The starting design is a 90-residue minibinder set against a nicotinamide N-methyltransferase-like protein from Ptychodera flava, of which the sequence here may be a single domain. Three of the binder's strands pair with the target's backbone, and its second helix lies across a largely hydrophobic face of the target's sheet.

Target: MVRQSIREIIHCDIHKSNPLEPKVYEPFDAIMTSYCVEAACPDKVSFKEAIKNIVNLLKPGGVLLIFTVLDETFYLVGEKRFYCLKVDETFVKTAVVEAGCHIMSAEVKSGDAVDAEDEALADLSGLLFLCAIKQ

Starting design: MRRVLRLSDLSPAERRALEAIADAIDAHPDEFRAAMRILRERAKDAAFIVSHNGYAVVLEPEDVDPEEGTVVSLVFDEEEDEVYLRLERR

Predicted structure:
């Protein structure tokens, strides 16, 4: 068994040009995002801007790792309904390339989020795992 | 001096953000293991950005290479007042 230490937890607003403001960090070697951008952005323009803001935190040659739900417009937590921006694989790839990255891999895991009992749990069509390198 | 993120230092919002990370890891164990391998091979500093209400977690790099079958989990250790990522083989 091995422990990976967490150095800190900090506020992060992906809509800011420095998402970690007011702190200024040395550029990172890698950034992973999980189900964050599509949940935080009201439209596709802001999605692209958020990706650019995240990529600004990377060193040249740094790695971006993204988990994104695809084609999801909502998800439920208990009986509460939460918004999600509908994005597809092509759009996410476009946003990452426009942010100045080269895509190394993109894998889509198929999945219908809804069975009969969970009929309104979420309406995603799949999960995208994307690895890119900042040029 | 050793740095460990303490549970007692977390706000309720920070605690909820870490719980969301834990849920994501548990839902995608193979993908997260692959991501951790990439991060450790290529990175000395990493950030993990969680949720639109928005926290980031900065990891300390470790010289450990997760093998196939390794399970990654986020541990909330109330007795030791610690939160960390645990990598273990099943």
């Amino acid at each position: 068994m091995v422990r990976q230490s967490i150095r800190e937890i900090i506020h992060c607003d992906i809509h800011k040009s420095n998402p970690l403001e007011p702190k200024v960090y040395e550029p990172f070697d890698a950034i992973m995002t999980s189900y964050c951008v599509e949940a935080a952005c009201p439209d596709k323009v802001s999605f692209k801007e958020a990706i650019k803001n995240i990529v600004n935190l990377l060193k040249p040659g740094g790695v971006l790792l993204i988990f994104t739900v695809l084609d999801e417009t909502f998800y439920l937590v208990g009986e509460k309904r939460f918004y999600c921006l509908k994005v597809d694989e092509t759009f996410v790839k476009t946003a990452v390339v426009e942010a100045g990255c080269h895509i190394m891999s993109a894998e889509v895991k198929s999945g219908d989020a809804v069975d009969a009992e969970d009929e309104a749990l979420a309406d995603l069509s799949g999960l995208l795992f994307l690895c890119a390198i900042k040029q | 001096m050793r740095r460990v993120l303490r549970l007692s230092d977390l706000s309720p919002a920070e605690r909820r953000a870490l719980e969301a990370i834990a849920d994501a890891i548990d839902a995608h164990p193979d993908e997260f293991r692959a991501a951790m391998r990439i991060l450790r091979e290529r990175a000395k500093d990493a950030a993990f950005i969680v949720s639109h209400n928005g926290y980031a977690v900065v990891l300390e790099p470790e010289d450990v290479d997760p093998e196939e079958g390794t399970v990654v989990s986020l541990v909330f250790d109330e007795e030791e007042d610690e939160v960390y990522l645990r990598l273990e083989r099943r």

All structures and outcomes here are computed, so real binding may differ from what is described.

Binder strand 1 runs beside target Met32, strand 2 follows target Arg7 to Cys12, and strand 4 meets target Met1 to Gln4. Helix 2 covers target Met32, Leu65, Phe67 and Phe129. Each variant makes replacements in the binder and is compared with the template, the best design up to that point.

His52Leu + Tyr55Asp + Ala56Thr is predicted to loosen the binder's hold on the target. Binder Tyr55 lies across target Ile9, Ile10 and His11, whereas the short, charged Asp reaches only Ile9. Leu52 gives up target Ala39 and merely grazes Tyr75. Thr56 keeps the backbone hydrogen bond to target Ile10 but shifts its side-chain contact from Cys12 to Leu20. Losing the aromatic cover is a plausible cost, though the replacements cannot be judged separately.

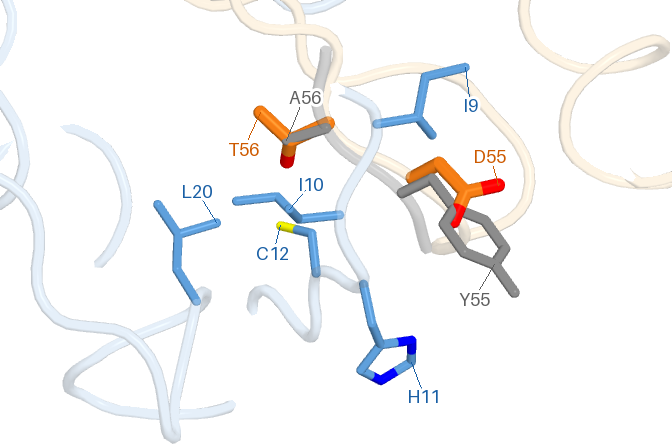
Ala56Thr and Tyr55Asp beside target Ile9, Ile10, His11, Cys12 and Leu20, with old side chains in gray, new ones in orange and target residues in blue. These views use one predicted model apiece and draw its polar contacts as dashes; the text follows the consensus of the predictions, so the two can differ.

For Arg42Lys + Leu59Asp, the predicted strength of binding shrinks. Lys42 in binder helix 2 rests against target Val63 as Arg did. On strand 2, Asp59 trades the hydrophobic contact with target Ile6 for a hydrogen bond to Gln4, and neighbouring binder Glu60 loses its backbone pairing with target Ser5. The new polar bond may be poor compensation for a disturbed strand edge.

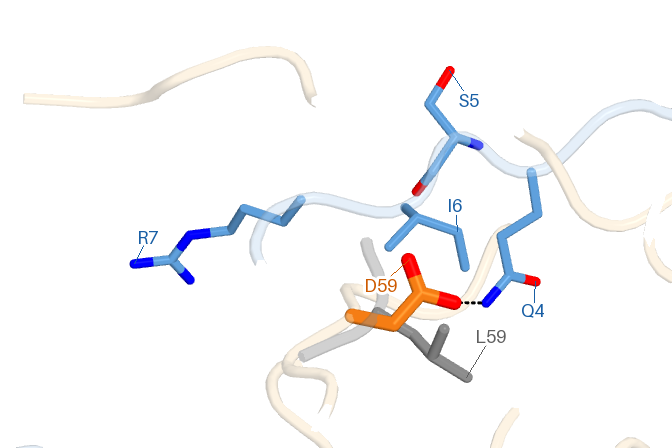
Leu59Asp with target Gln4, Ser5, Ile6 and Arg7.

Glu14Asn + Leu85Asn makes for a weaker binder in the model. Asn14 in helix 1 still touches target Ile9, and Asn85 on strand 4 keeps the backbone pairing with target Gln4 while adding a hydrogen bond to it. The local contacts therefore do not explain the result. Farther away, binder Glu31 comes close to the like charge of target Glu107, and binder Tyr55 loses target Ile10.

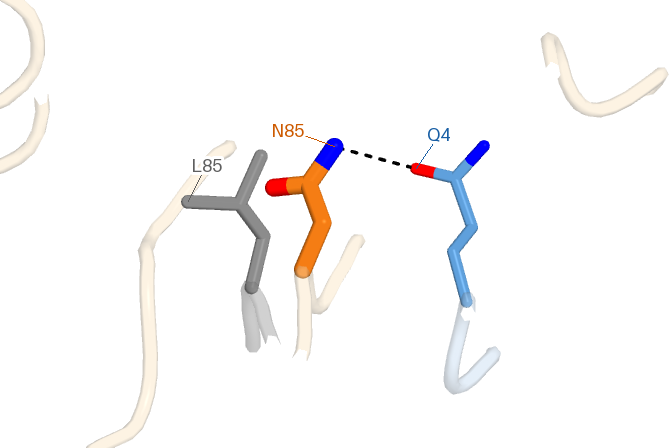
Leu85Asn with target Gln4.

Ala24Glu is predicted to be beneficial for binding the target. Ala24 in binder helix 1 only brushes target Ser34, and the longer Glu brushes both Ser34 and Tyr35. The clearer changes lie elsewhere: binder Glu31 takes over from His28 in hydrogen bonding to target Tyr35, binder Met36 reaches target Gln4, and binder Phe48 reaches target Leu20. The gain may come from this resettling of the interface. This variant becomes the template.

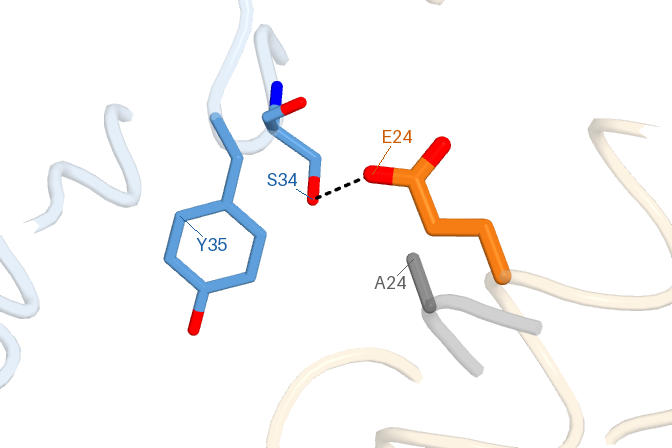
Ala24Glu with target Ser34 and Tyr35.

Under Arg40Lys + Phe48Leu + Leu87Pro, the modelled interaction with the target is disfavoured. Lys40 in helix 2 drops the hydrogen bond that Arg makes to target Gln4. Leu48 on strand 1 keeps its backbone pairing and its contacts with target Phe28 and Ile31, but falls short of Leu20 and Leu57. Pro87 loses the strand 4 pairing with target Val2, as might be expected of a residue with no backbone NH. Any of these could contribute.

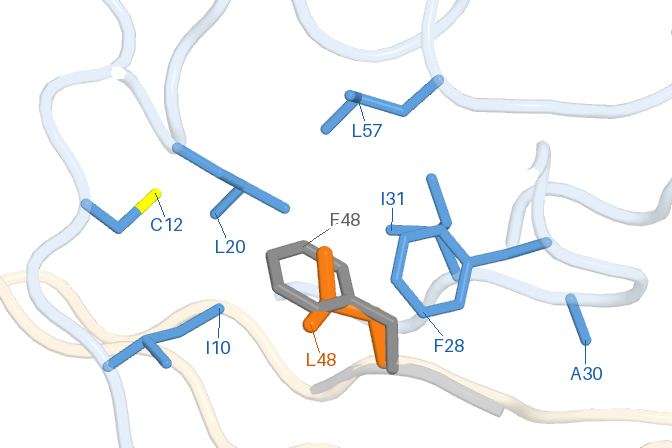
Phe48Leu among target Leu20, Phe28, Ala30, Ile31 and Leu57.

With Leu5Ala + Ala35Val, the complex is expected to be less stable. Leu5, in the binder's opening loop, pairs with the backbone of target Ile6 and nestles against Ile6, Glu8 and Ile9, while Ala retains only a faint touch on Ile6. In helix 2, Val35 keeps target Met32 but exchanges Phe67 for Leu65, and nearby binder Leu39 loses target Ala30 and Leu65. One replacement seems to remove an anchor, and the other may crowd the helix.

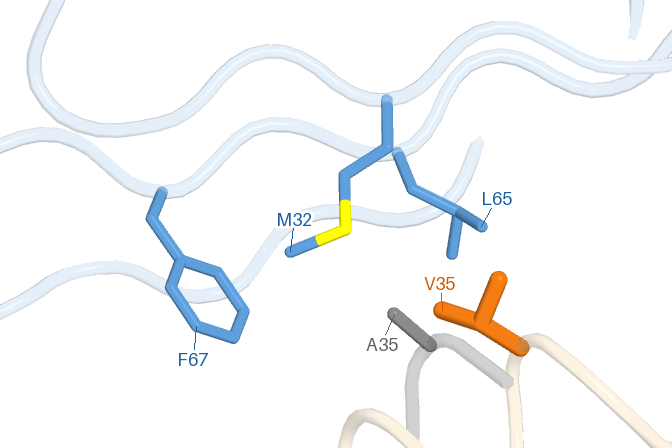
Ala35Val with target Met32, Leu65 and Phe67.

Tyr84Asn leaves the predicted hold on the target looser than the template's. Both side chains contact target Arg3 from strand 4, but an aromatic ring offers arginine a broad face that a small amide cannot, which may account for the decline. The hydrogen bonds from binder Glu31 to target Tyr35 and from binder Arg40 to target Gln4 also disappear.

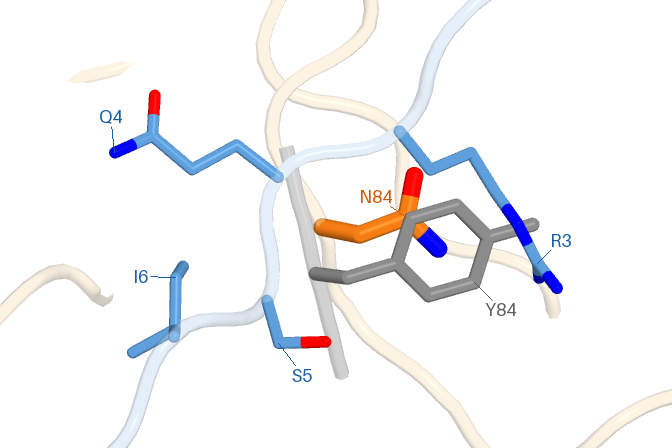
Tyr84Asn with target Arg3, Gln4, Ser5 and Ile6.

For Leu39Ala + Ala43Gly + His52Val, computed binding strength falls. Leu39 in helix 2 fills the space against target Ala30 and Leu65, and Ala hardly reaches even Ala30. Loop position 43 has only marginal contact before and after, and position 52 moves from target Cys36 to Ala39. The lost hydrophobic bulk under the helix is a likely cause, although it is not tested alone.

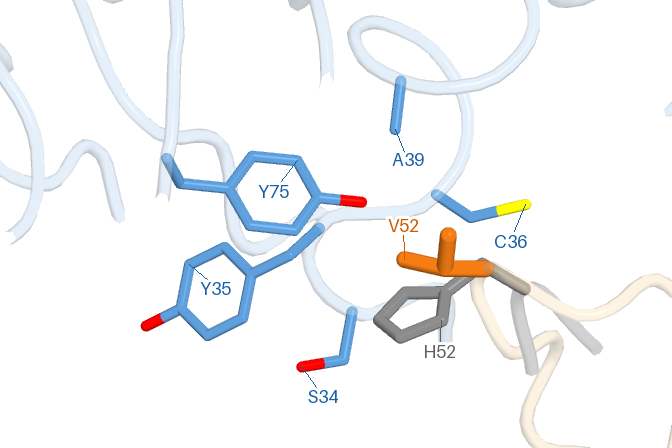
His52Val with target Ser34, Tyr35, Cys36, Ala39 and Tyr75.

Phe48Tyr + Arg86Leu + Leu87Arg yields what is predicted to be a weaker binder. Phe48 sits among target Leu20, Phe28, Ile31 and Leu57, with its backbone paired to Ala30 and Met32. Tyr gives all of that up, lying against target Met32 and hydrogen bonding to Ser34, perhaps because its hydroxyl is ill suited to the nonpolar pocket. On strand 4, Leu86 adds target Arg3 to the Met1 contact, while Arg87 keeps the backbone bond to target Val2 but loses the packing.

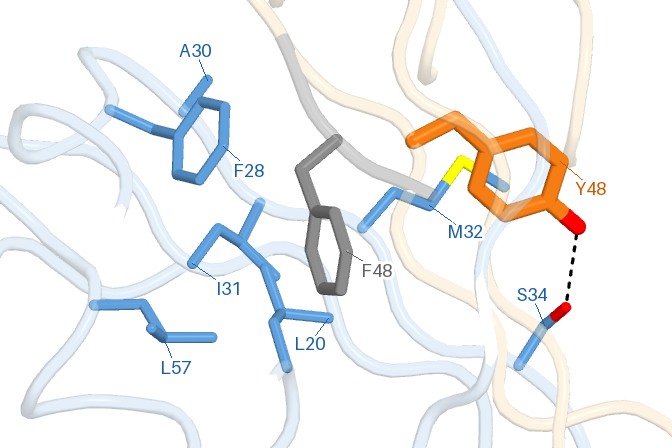
Phe48Tyr with target Leu20, Phe28, Ala30, Ile31, Met32, Ser34 and Leu57.

Arg3Phe is likely, by the prediction, to be about neutral for binding. Arg3 in the binder's opening loop skims target Ile6 and Arg7. Phe settles against target Arg7, while binder Ile49 loses target Met32. An extra contact at this margin seems to be worth little, and the template is retained.

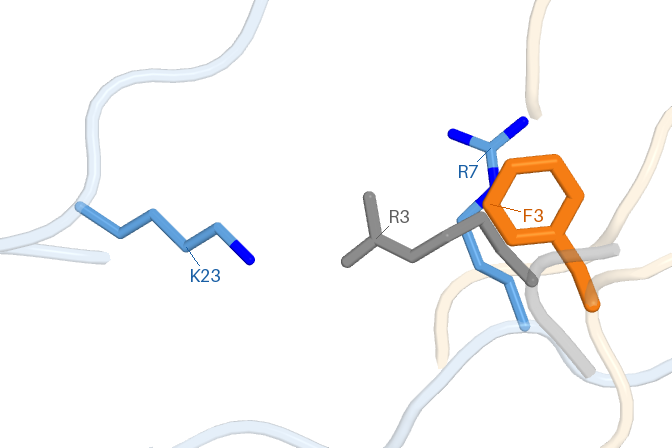
Arg3Phe with target Arg7 and Lys23.

Under Leu5Arg + Leu85Val, interaction with the target is predicted to be disfavoured. Arg5 keeps only target Ile9, giving up the backbone pairing with Ile6 and the contacts with Ile6 and Glu8. Val85 preserves both the pairing and the packing that Leu has with target Gln4. The contacts thus point toward position 5, where a charged side chain replaces a hydrophobic one between target isoleucines.

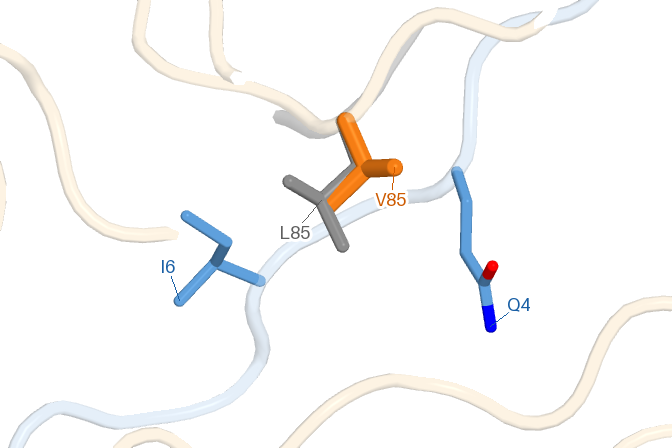
Leu85Val with target Gln4 and Ile6.

Once the binder acquires Phe32Tyr + Glu60Asn, the modelled complex is more stable. In the loop after strand 2, Asn60 keeps the backbone bonds to target Gln4 and Ser5 and replaces the salt bridge to Arg7 with hydrogen bonds to Ser5 and Arg7. An amide can both donate and accept, which may suit this polar stretch. Tyr32 in helix 2 stays on target Met32 but leaves Ser34. The credit cannot be divided, and both replacements enter the template.

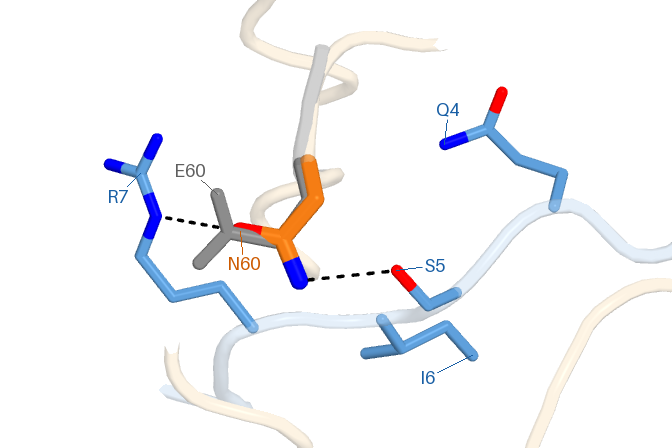
Glu60Asn with target Gln4, Ser5, Ile6 and Arg7.

Glu24Asp + Ala47His + Leu59Asp slackens the predicted hold on the target. Asp24 keeps the hydrogen bond that Glu makes to target Ser34 in this template and adds contact with Tyr35. His47 on strand 1 still touches target Phe28 but loses the backbone pairing with Ala30. Asp59 again abandons target Ile6 for a hydrogen bond to Gln4, and binder Asn60 loses its backbone bond to that glutamine. Both variants with Asp59 lose a backbone bond next door, suggesting that it unsettles this stretch.

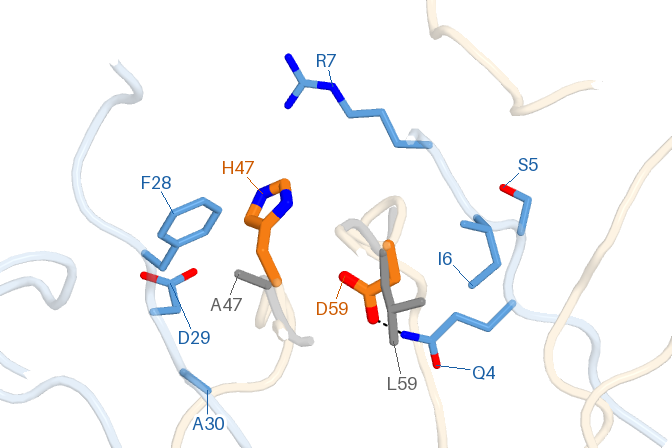
Leu59Asp and Ala47His with target Gln4, Ser5, Ile6, Arg7, Phe28, Asp29 and Ala30.

For Leu85Tyr, the predicted strength of binding persists at about the template's level. Tyr maintains the strand 4 pairing and packing with target Gln4 and extends to Ile6, while binder Val58 loses target Phe28. There appears to be room for a ring here but little to gain from it, so Leu85 stays.

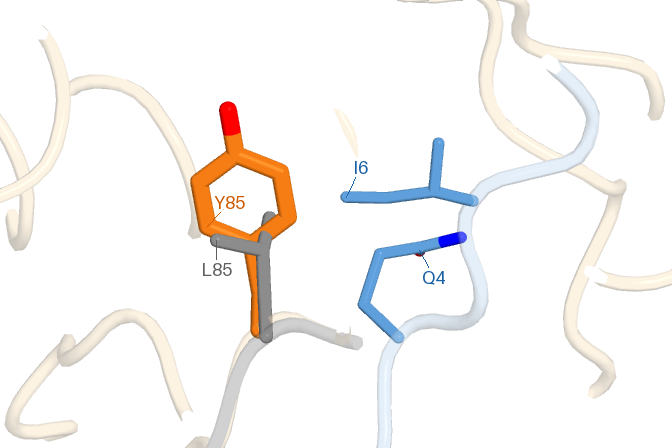
Leu85Tyr with target Gln4 and Ile6.

Phe48Leu + Ile49Val + Val50Ile gives a stronger binder in the prediction. In the current template, Phe48 contacts only target Met32, and Val50 scarcely reaches that same residue. Leu48 now sits against target Leu20, Phe28 and Ile31 and pairs with the backbone of Ala30 and Met32. Ile50 fits among target Cys12, Ile31, Thr33 and Ile54, with backbone bonds to Met32 and Thr33. Val49 gives up target Ile31 and only grazes Met32.

Strand 1 seems to seat better as a whole, with alternate side chains pointing into the target's hydrophobic core. Phe48Leu also appeared in an earlier variant that fared worse, so its value may depend on the replacements that accompany it. All three are carried forward.

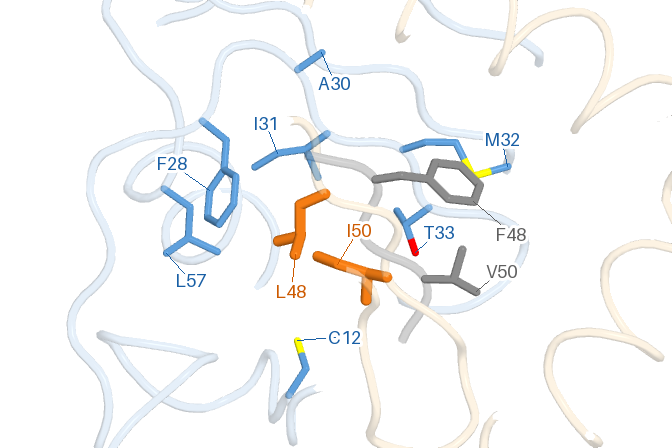
Phe48Leu and Val50Ile with target Cys12, Phe28, Ala30, Ile31, Met32, Thr33 and Leu57.

Ala56Pro is predicted to be strongly detrimental to binding. Like Ala, Pro has a backbone bond to target Ile10 and touches Cys12, and it adds contact with Ile10 and His11. However, binder Leu48 loses target Leu20 and binder Ile50 loses target Cys12. Proline is rigid and cannot donate a backbone hydrogen bond, so it may distort strand 2 and dislodge the adjacent strand 1 packing.

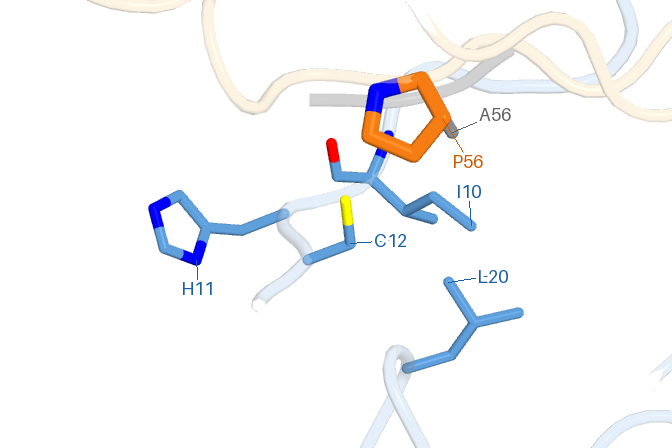
Ala56Pro with target Ile10, His11, Cys12 and Leu20.

Under Arg42Lys + Ala43Ser, the computed interaction is less favourable. Lys42 keeps target Val63 but lacks the hydrogen bond that Arg makes in this template to the backbone of target Gly61, possibly because it is shorter and has no guanidinium group. Ser43, like Ala, only flanks target Asp29, and it also brushes Ala30. Nearby, binder Asp45 loses its backbone bond to target Arg7.

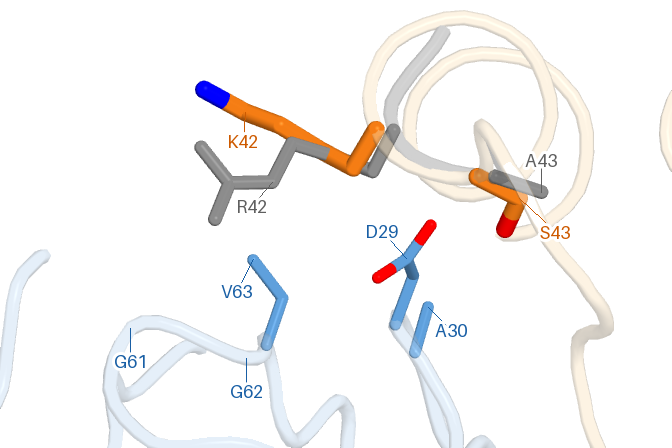
Arg42Lys and Ala43Ser with target Asp29, Ala30, Gly61, Gly62 and Val63.

With Ala56Lys, the complex is expected to be far less stable. The backbone bond to target Ile10 and the contact with Cys12 both survive, so the immediate contacts do not explain so large a drop. Elsewhere, binder Asp30, Ala35 and Ala47 lose target Phe129, Phe67 and Ala30, respectively. Since the variants with Thr and Pro here also fared worse, this strand 2 site probably has little room for more than a methyl group.

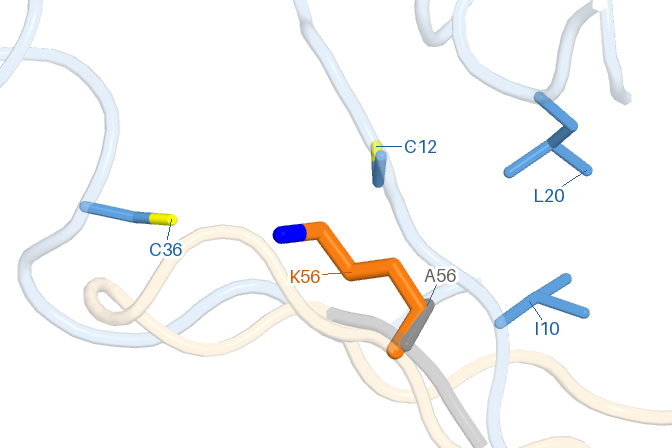
Ala56Lys with target Ile10, Cys12, Leu20 and Cys36.

Leu5Arg leaves the modelled hold on the target much looser. The backbone pairing with target Ile6 goes, and close packing against Ile6, Glu8 and Ile9 gives way to glancing contact. Binder Arg2 also loses its hydrogen bond to target Ser5. Made alone, this replacement supports the inference from the earlier Ala and Arg variants that the opening loop needs a sizeable hydrophobic anchor.

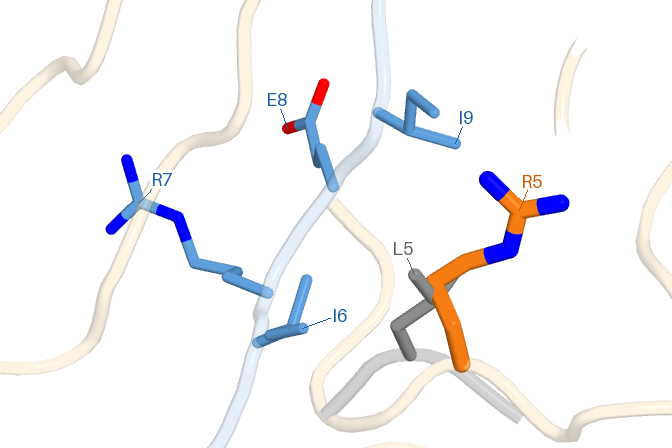
Leu5Arg with target Ile6, Arg7, Glu8 and Ile9.

The best design overall carries Ala24Glu + Phe32Tyr + Phe48Leu + Ile49Val + Val50Ile + Glu60Asn. It is predicted to bind far better than the starting design, and its interface is modelled with confidence.

Final design: MRRVLRLSDLSPAERRALEAIADEIDAHPDEYRAAMRILRERAKDAALVISHNGYAVVLNPEDVDPEEGTVVSLVFDEEEDEVYLRLERR

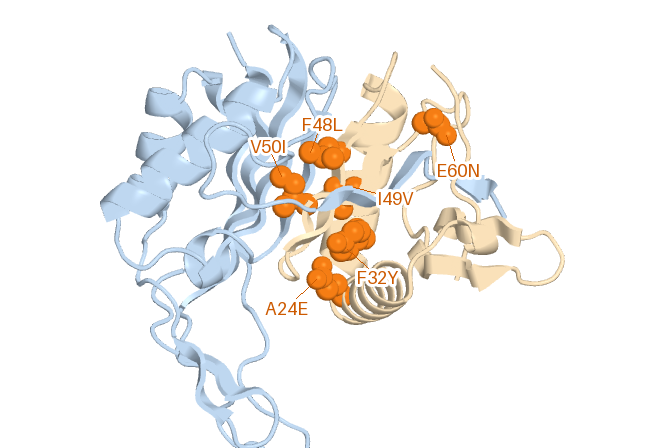
The whole final complex, with the target in pale blue, the binder in pale orange and side chains that differ from the start as orange spheres.

For this target, the predictions favour continuous backbone pairing backed by well-fitted hydrophobic side chains. On binder strand 1, Leu48 and Ile50, introduced together with Val49, fill the patch around target Leu20, Phe28, Ile31 and Ile54. Strand 2 does best with a small Ala56 against target Cys12, and the favoured designs keep aromatic Tyr55 over target Ile9 to His11 and nonpolar Leu59. Binder Leu5 anchors the opening loop on target Ile6 and Ile9, and Tyr84 is preferred to Asn beside target Arg3. In helix 2, small Ala35 and bulkier Leu39 cover target Met32.

Around the rim, the predictions favour polar side chains: binder Glu24 near target Ser34 and Tyr35, Asn60 (introduced with Tyr32) at target Ser5 and Arg7, and Arg40 and Arg42 reaching target Gln4 and Gly61. Binder positions 3 and 85 accept an aromatic ring with little change. The clearest things to avoid are Pro or Lys at binder position 56 and Arg at position 5. Less certainly, because they only appear alongside other replacements, the predictions also weigh against Asp at 55 or 59, Tyr at 48, Ala at 39 and Pro at 87.